Mutating an antibody Fv against ribonuclease VapC

Target, ribonuclease VapC from Methylobacteriaceae: MTGLLFFDTNLLIYAMDPRDPTRRAASMALIGQARTLRRLVVSPQILNECYRVLVHRLRLADAPSAARYLSAFHGACTAPLDVDTHRSAIELEARHGLSWWDSLAVASALQARCDHFVSEDLNDGQAIEALTVVNPFTWNARARLALI

Starting Fv, with its heavy chain (HC) and light chain (LC) each numbered sequentially: VH: DVQLQESGPSLVKPSQTLSLTCSVTGDSVTKEVWSWIRKFPGNRLEYMGYVFSDGETHYNPSLKSRISITRDTSKNQYYLDLNSVTTEDTATYYCANAFFEYWGQGTLVTVSA VL: DIVLTQSPATLSVTPGNSVSLSCRASQSVKNHLHWYQQKSHESPRLLIKYAKQPASGIPSRFSGSGSGTDFTLSINSVETEDFGMYFCQQGETPNLTFGGGTKLEIK

Folding the sequences together gives this model.
């Protein structure tokens, strides 16, 4: 009944980041709820960006630990990242003025027919084609995502 | 098509409990967050409370412990109980979804002796 | 509580002219400011969500602007069906609040 939720890279990072326990707890809860309902979607871009941040930029995990963590998302990695995604991202960047990496993630989410794009970095409530952006750290985010 | 319809008494005496029902059609009461709002004479709107899909509630602090919002999933309805009413509770009461996209028609409730 | 102050309280306009309605918040609500229309004997109708996004089915003559504490609803070329009450509402905090309203009436 309720649609698919595309999760931006930062949500996966916050769940592993002890430096911000509030965002960590909220991200873990949202990821857990979305997975239980089989509504969680990511793309290969999200997994790759998360690995780079965890292992190389922030050093919150070593490579084996990051690989184990990210493997839990392989079943949710149903959004494509192919030539059609690339072409769509170019059009989205021109139409909506998003950054390149956001345009690519949004293109993947649209191709997977997601209803919501869960992201702190985009404008909360923004409509991008058929997607609605929800900032997961607003007080009513779970209600807007139909998770409660 | 989601439709909401309020029902209940139009006249309540002071100190009694005001009880209203919202009947929901076109969607399940368990799939969304449902709210009560009231409009006082003079066009002032006041948020009263929500019931969430898991049954938890949030209430306007000004209504404190005299408000209760509950639901009956088998009837696809949710309810407002407002205890210890006074004439200041005279208002048109609306049910609506949490994001106020769908509203009921409203029901005027007058509190008088 | 976040107080929303709407001005003017009443706005008289000749159909065809354009108007702007103001809503000021007592503290920042970011973009969590929404606009509703309520005509006589009707329920409120969502016009603008998240400060600037028209709700589904809303005519293009309605637009919203602003962020933080100062917000504007604009109606270009007012039509006769537009007369009625207009309310802003903030959703930044769980205790949602509404503005006092602006009455749009025929001049």
């Amino acid at each position: 009944m309720t649609g698919l939720l595309f999760f931006d890279t930062n949500l996966l990072i916050y769940a592993m980041d002890p430096r911000d326990p509030t965002r960590r707890a909220a991200s873990m809860a949202l990821i857990g709820q979305a997975r239980t309902l089989r509504r969680l979607v990511v793309s290969p871009q999200i997994l790759n960006e998360c690995y780079r941040v965890l292992v190389h930029r922030l050093r919150l995990a070593d490579a084996p630990s990051a690989a184990r963590y990210l493997s839990a998302f392989h079943g949710a990695c149903t959004a494509p990242l192919d030539v059609d995604t690339h072409r769509s991202a170019i059009e989205l960047e021109a139409r909506h003025g998003l950054s390149w990496w956001d345009s690519l993630a949004v293109a993947s989410a649209l191709q997977a027919r997601c209803d919501h794009f869960v992201s702190e970095d985009l404008n909360d409530g923004q409509a991008i084609e058929a997607l609605t952006v929800v900032n997961p750290f607003t007080w009513n985010a779970r209600a807007r995502l139909a998770l409660i | 098509d989601v439709q909401l319809q309020e029902s209940g008494p139009s006249l309540v005496k002071p100190s009694q409990t005001l009880s209203l029902t919202c009947s929901v059609t076109g969607d399940s009461v368990t799939k969304e967050v449902w709210s009560w709002i009231r409009k006082f004479p003079g066009n002032r709107l006041e948020y009263m409370g929500y019931v969430f899909s898991d049954g938890e509630t949030h209430y306007n602090p000004s209504l404190k412990s005299r408000i209760s919002i509950t639901r009956d999933t088998s009837k696809n309805q949710y309810y407002l109980d407002l205890n210890s009413v006074t004439t200041e509770d005279t208002a048109t009461y609306y049910c609506a979804n949490a994001f106020f996209e769908y509203w009921g028609q409203g029901t005027l409730v007058t509190v008088s002796a | 509580d976040i107080v929303l102050t709407q001005s003017p309280a009443t706005l008289s306009v000749t159909p065809g002219n354009s108007v702007s309605l103001s809503c000021r918040a007592s503290q920042s609500v970011k973009n969590h400011l929404h606009w509703y229309q309520q005509k006589s004997h009707e329920s409120p109708r969502l016009l603008i969500k998240y400060a600037k996004q028209p709700a589904s089915g809303i005519p293009s003559r309605f637009s919203g602007s602003g962020s933080g504490t100062d917000f504007t609803l604009s109606i270009n070329s007012v039509e006769t069906e537009d007369f009625g009450m207009y309310f802003c509402q903030q959703g930044e905090t769980p205790n949602l609040t509404f503005g006092g309203g602006t009455k749009l009436e025929i001049k």

Every structure and binding effect described here comes from computation, not from experiment.

Candidate 1. HC Y50A removes a CDR-H2 aromatic ring that rests against target W139. In the modelled complex, the variant binds far less favorably than the parent sequence, here the starting design, and is dropped. No reliable binding pose emerges. A likely reason is that alanine is too small to replace the surface that tyrosine offers the target's indole ring.

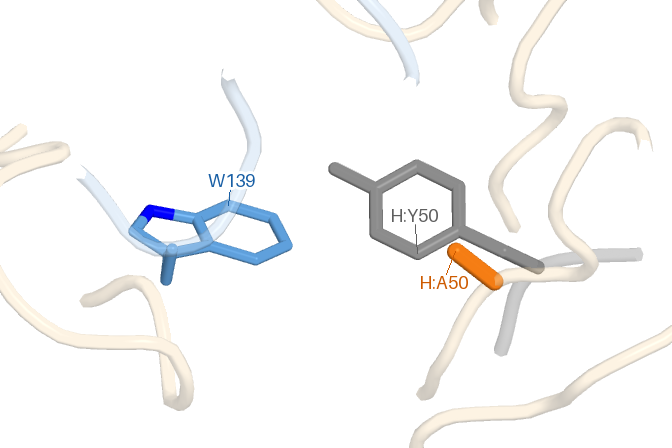
HC Y50A beside target W139, with the old side chain gray, the new one orange and the target blue. Only one of the repeated predictions is pictured each time, with dashes for its possible hydrogen bonds; the text counts only contacts that most of the models share.

Candidate 2. LC G91Q/P94E changes two CDR-L3 residues: G91 hydrogen-bonds to target W139 through its backbone, and P94 lies against the same tryptophan. In terms of predicted binding, the pair is a step backward from the parent sequence and is not kept. Both W139 contacts persist, and LC Q91 adds a hydrogen bond to target N140. The contacts do not explain the loss, and neither mutation can be blamed individually.

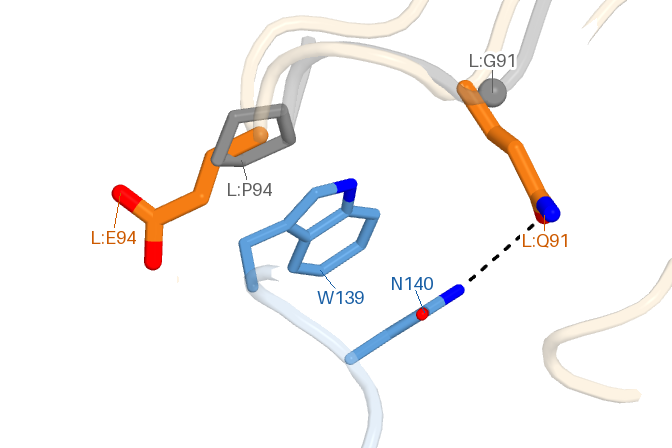
LC G91Q/P94E with target W139 and N140.

Candidate 3. HC D54W puts a large aromatic in place of a CDR-H2 aspartate that only grazes target I148. Upon this mutation, the complex is predicted to form far less readily, so the parent sequence stands. The variant cannot be placed on the target with confidence. The indole may be hard to accommodate among these neighbors, but there are no contacts to confirm that.

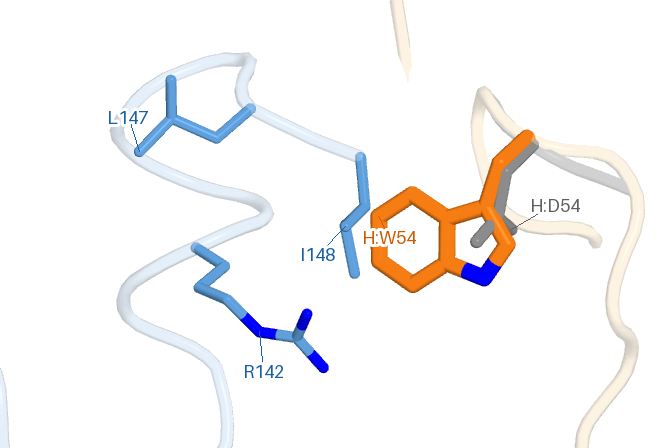
HC D54W laid onto the parent sequence's pose, with target R142, L147 and I148.

Candidate 4. LC G91D adds a short acidic side chain where glycine makes a backbone hydrogen bond to target W139. In its presence, computed binding appears enhanced, and the variant becomes the parent sequence. LC D91 keeps the backbone bond and gains a hydrogen bond to target N140. A carboxylate is a good partner for an asparagine amide, which may explain the gain. However, LC Q91 also reaches N140 in candidate 2, so this bond does not guarantee improvement.

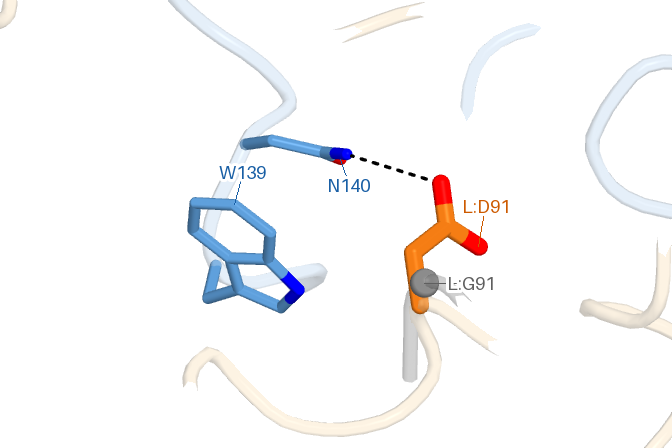
LC G91D with target W139 and N140.

Candidate 5. HC A98L enlarges a CDR-H3 residue that has no lasting contact with the target. If this mutation is made, binding is expected to be better, and it joins LC G91D in the parent sequence. HC L98 now reaches target W139, while LC Y50 loses its packing against target D124. The longer nonpolar side chain probably helps by covering more of the tryptophan.

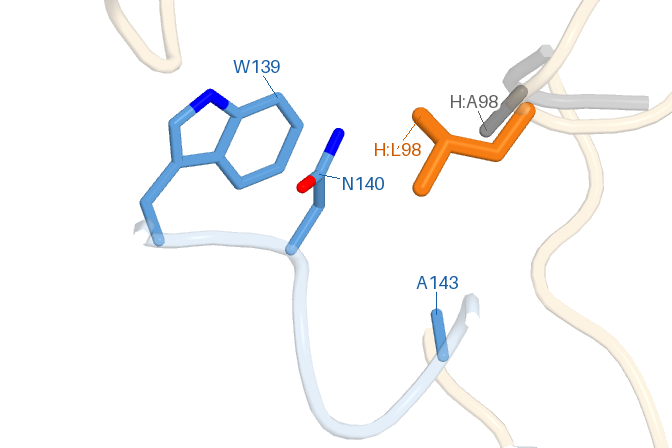
HC A98L with target W139, N140 and A143.

Candidate 6. LC P94L replaces the proline lying against target W139 with a branched hydrophobic residue. In the modelled complex, this variant binds much less favorably than the parent sequence and is discarded. LC L94 still meets W139, and LC T93 gains a backbone hydrogen bond to it. These contacts leave the large loss unexplained, although added hydrophobic bulk near W139 is evidently not enough in itself.

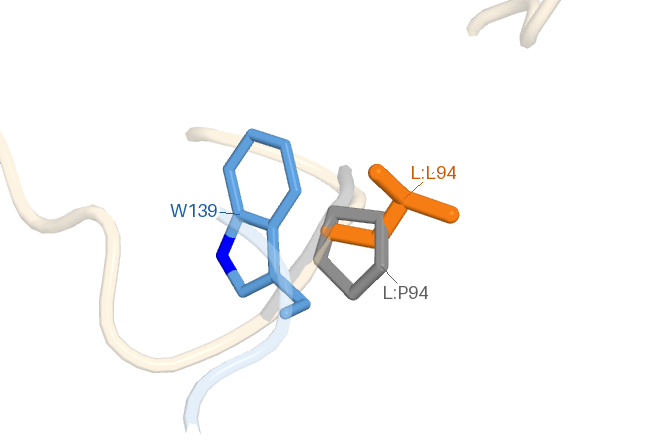
LC P94L with target W139.

Candidate 7. LC P94K exchanges the same proline beside target W139 for a long, positively charged residue. For predicted binding, this is neither a gain nor a loss, and the parent sequence keeps proline. LC K94 sits against W139, and LC T93 again gains its backbone bond. Proline's rigidity therefore seems dispensable. Perhaps lysine's unbranched chain fits along the indole more easily than the forked ends of leucine or glutamate, though glutamate appears only in a double mutant.

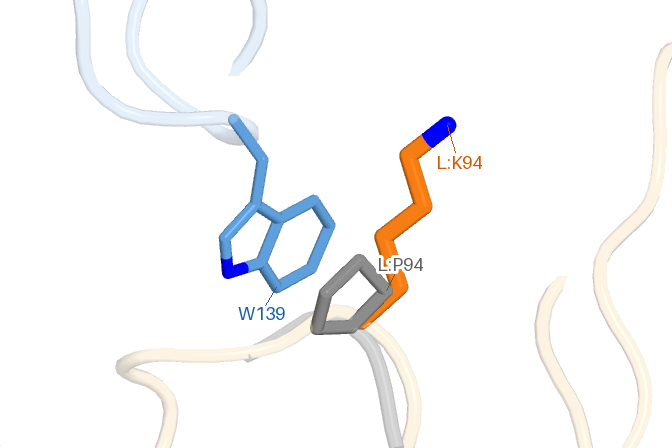
LC P94K with target W139.

Candidate 8. LC Y50L/Q53I makes two CDR-L2 residues aliphatic. LC Y50 contacts target G125 and R144 and hydrogen-bonds to the arginine, while LC Q53 bonds to the G125 backbone and leans on target Q126. Upon the double mutation, the complex is predicted to form far less readily, and the pair is rejected. No dependable pose is found. Neither new side chain can hydrogen-bond, which probably suits this polar patch poorly, but their effects cannot be separated.

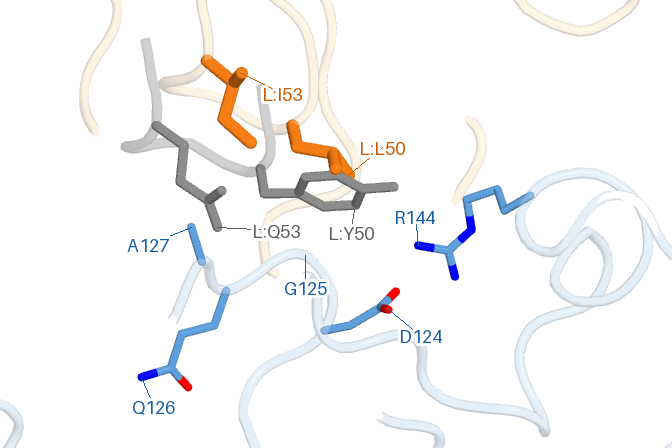
LC Y50L/Q53I with target D124, G125, Q126, A127 and R144.

Candidate 9. HC L98A/F100L reverts the leucine touching target W139 and replaces a CDR-H3 phenylalanine that makes no persistent target contact. With both present, modelled binding appears diminished, and the parent sequence is retained. Neither new residue engages the target steadily. HC F52 and S53 pick up contacts with target I148, while LC Y50 stops packing against target R144. Losing the leucine's contact is a plausible cause, consistent with candidate 5, though HC F100L may contribute.

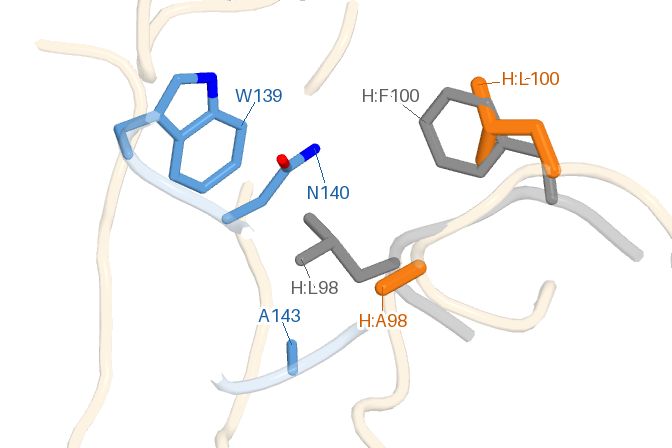
HC L98A/F100L with target W139, N140 and A143.

Candidate 10. LC E92Y places an aromatic ring where a CDR-L3 glutamate only brushes target W139. If it is made, binding is expected to be poorer, so glutamate stays. LC Y92 remains just as marginal to W139. The mutation removes a charge without adding packing, but the contacts reveal no clear cause for the decline.

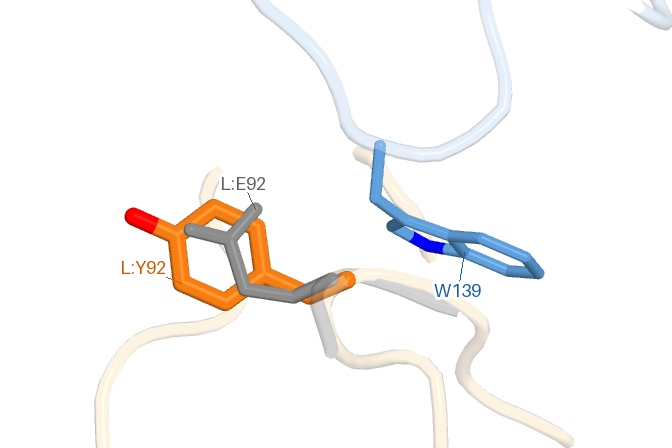
LC E92Y with target W139.

Candidate 11. HC V33S/D54W changes a CDR-H1 valine in faint contact with target A143 and I148, along with the aspartate, which now has no stable target contact. In the modelled complex, the variant binds more favorably than the parent sequence and replaces it. HC W54 settles against target R142 and A143, and HC S33 just skims A143. HC F52 gains packing with target W139 and A143, while LC D91 loses its bond to target N140. The contrast with candidate 3 suggests that the smaller serine lets the nearby aromatics fit. However, LC G91D and HC A98L are also present now, so serine's role is not isolated.

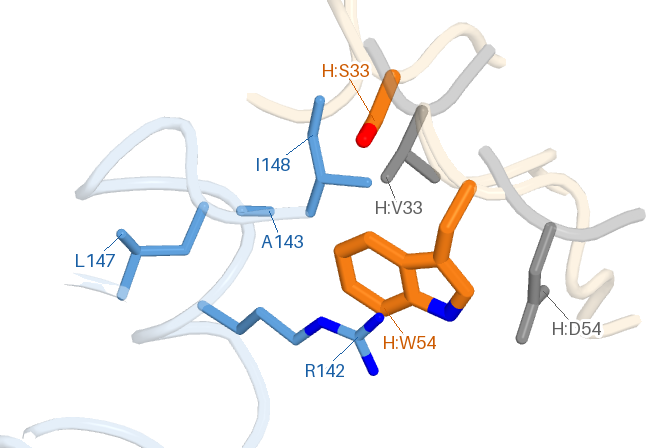
HC V33S/D54W with target R142, A143, L147 and I148.

Candidate 12. HC S53H with LC P94K alters a CDR-H2 serine that lightly touches target L147 and the proline against target W139. In terms of predicted binding, the pair is level with the parent sequence and is not adopted. HC H53 contacts target A146 and hydrogen-bonds to the L147 backbone, and LC K94 maintains the W139 contact. HC W54 also reaches target I148, but LC Y50 loses its packing against target R144. These changes may offset one another.

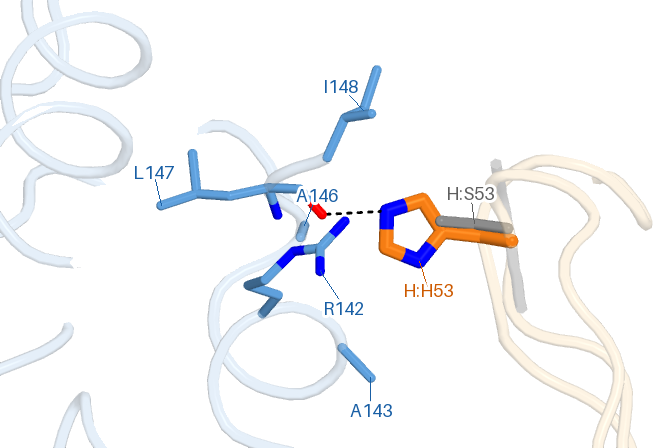
HC S53H with target R142, A143, A146, L147 and I148.

Candidate 13. HC Y50F removes the hydroxyl from the tyrosine resting against target W139. Upon this mutation, the complex is predicted to form about as readily, and the parent sequence keeps tyrosine. HC F50 preserves the packing. Together with candidate 1, this suggests that the ring matters and the hydroxyl adds little.

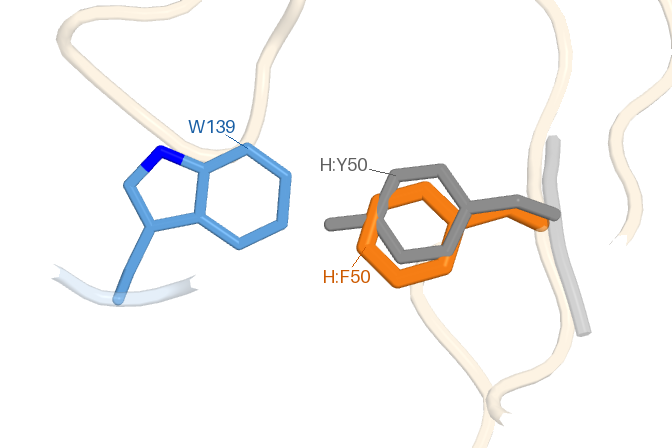
HC Y50F with target W139.

Candidate 14. HC S53H alone replaces the serine at the edge of target L147. In its presence, computed binding appears essentially unaffected, and serine is retained. As in candidate 12, histidine meets target A146 and bonds to the L147 backbone, HC W54 gains target I148, and LC Y50 loses packing with target R144. The exchange thus seems to follow from the histidine, with contacts gained in one region balanced by a loss in another.

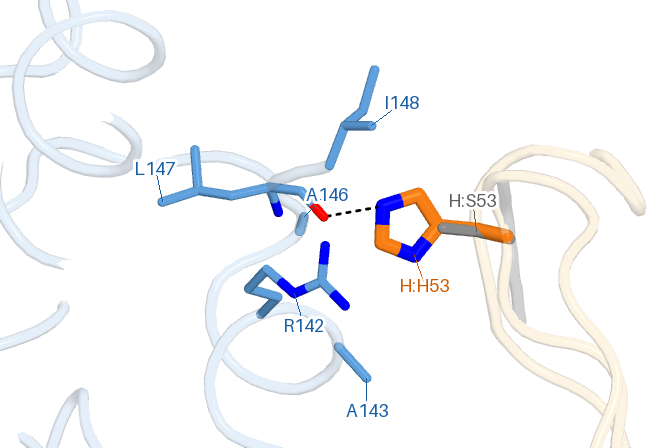
HC S53H as a single mutation, with target R142, A143, A146, L147 and I148.

The best design overall is candidate 11, which carries HC V33S/D54W/A98L and LC G91D. It is predicted to bind far better than the starting Fv, and its interface is modelled with confidence.

Final sequence: VH: DVQLQESGPSLVKPSQTLSLTCSVTGDSVTKESWSWIRKFPGNRLEYMGYVFSWGETHYNPSLKSRISITRDTSKNQYYLDLNSVTTEDTATYYCANLFFEYWGQGTLVTVSA VL: DIVLTQSPATLSVTPGNSVSLSCRASQSVKNHLHWYQQKSHESPRLLIKYAKQPASGIPSRFSGSGSGTDFTLSINSVETEDFGMYFCQQDETPNLTFGGGTKLEIK

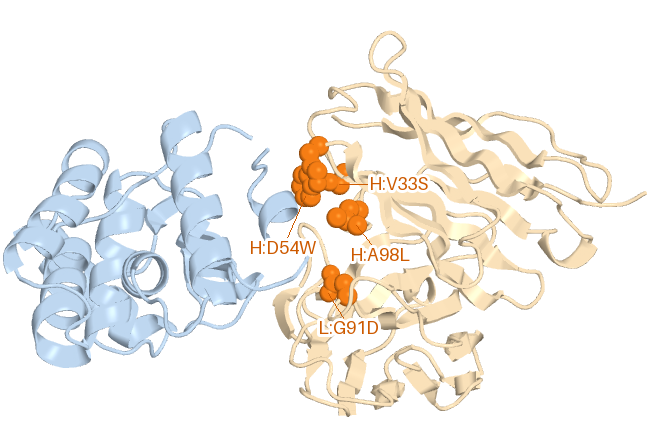
The whole final complex, with the target pale blue, the binder pale orange and side chains that differ from the start as orange spheres.

The predictions favor a binder that surrounds target W139 with aromatic and aliphatic side chains, here HC Y50, F52 and L98 and LC P94 and L96. They favor a ring at HC 50, either tyrosine or phenylalanine, and leucine over alanine at HC 98. At LC 91, whose backbone bonds to W139, aspartate is preferred to glycine, although its bond to target N140 does not persist in the final model.

On the target helix from R142 to R144, the favored design packs aromatics, including HC F52, W54 and F99. The tryptophan is supported only alongside HC S33 and the other retained mutations. The target loop from D124 to A127 appears to want hydrogen-bonding partners: LC N31 and H32 bond to D124, LC Q53 bonds to the A127 backbone, and LC Y50 lies across the loop while bonding to target R144.

The predictions argue against alanine at HC 50, leucine at LC 94, tyrosine at LC 92, HC D54W alone in the starting Fv, and making LC 50 and 53 aliphatic together. Lysine at LC 94 and histidine at HC 53 are tolerated but bring no predicted gain.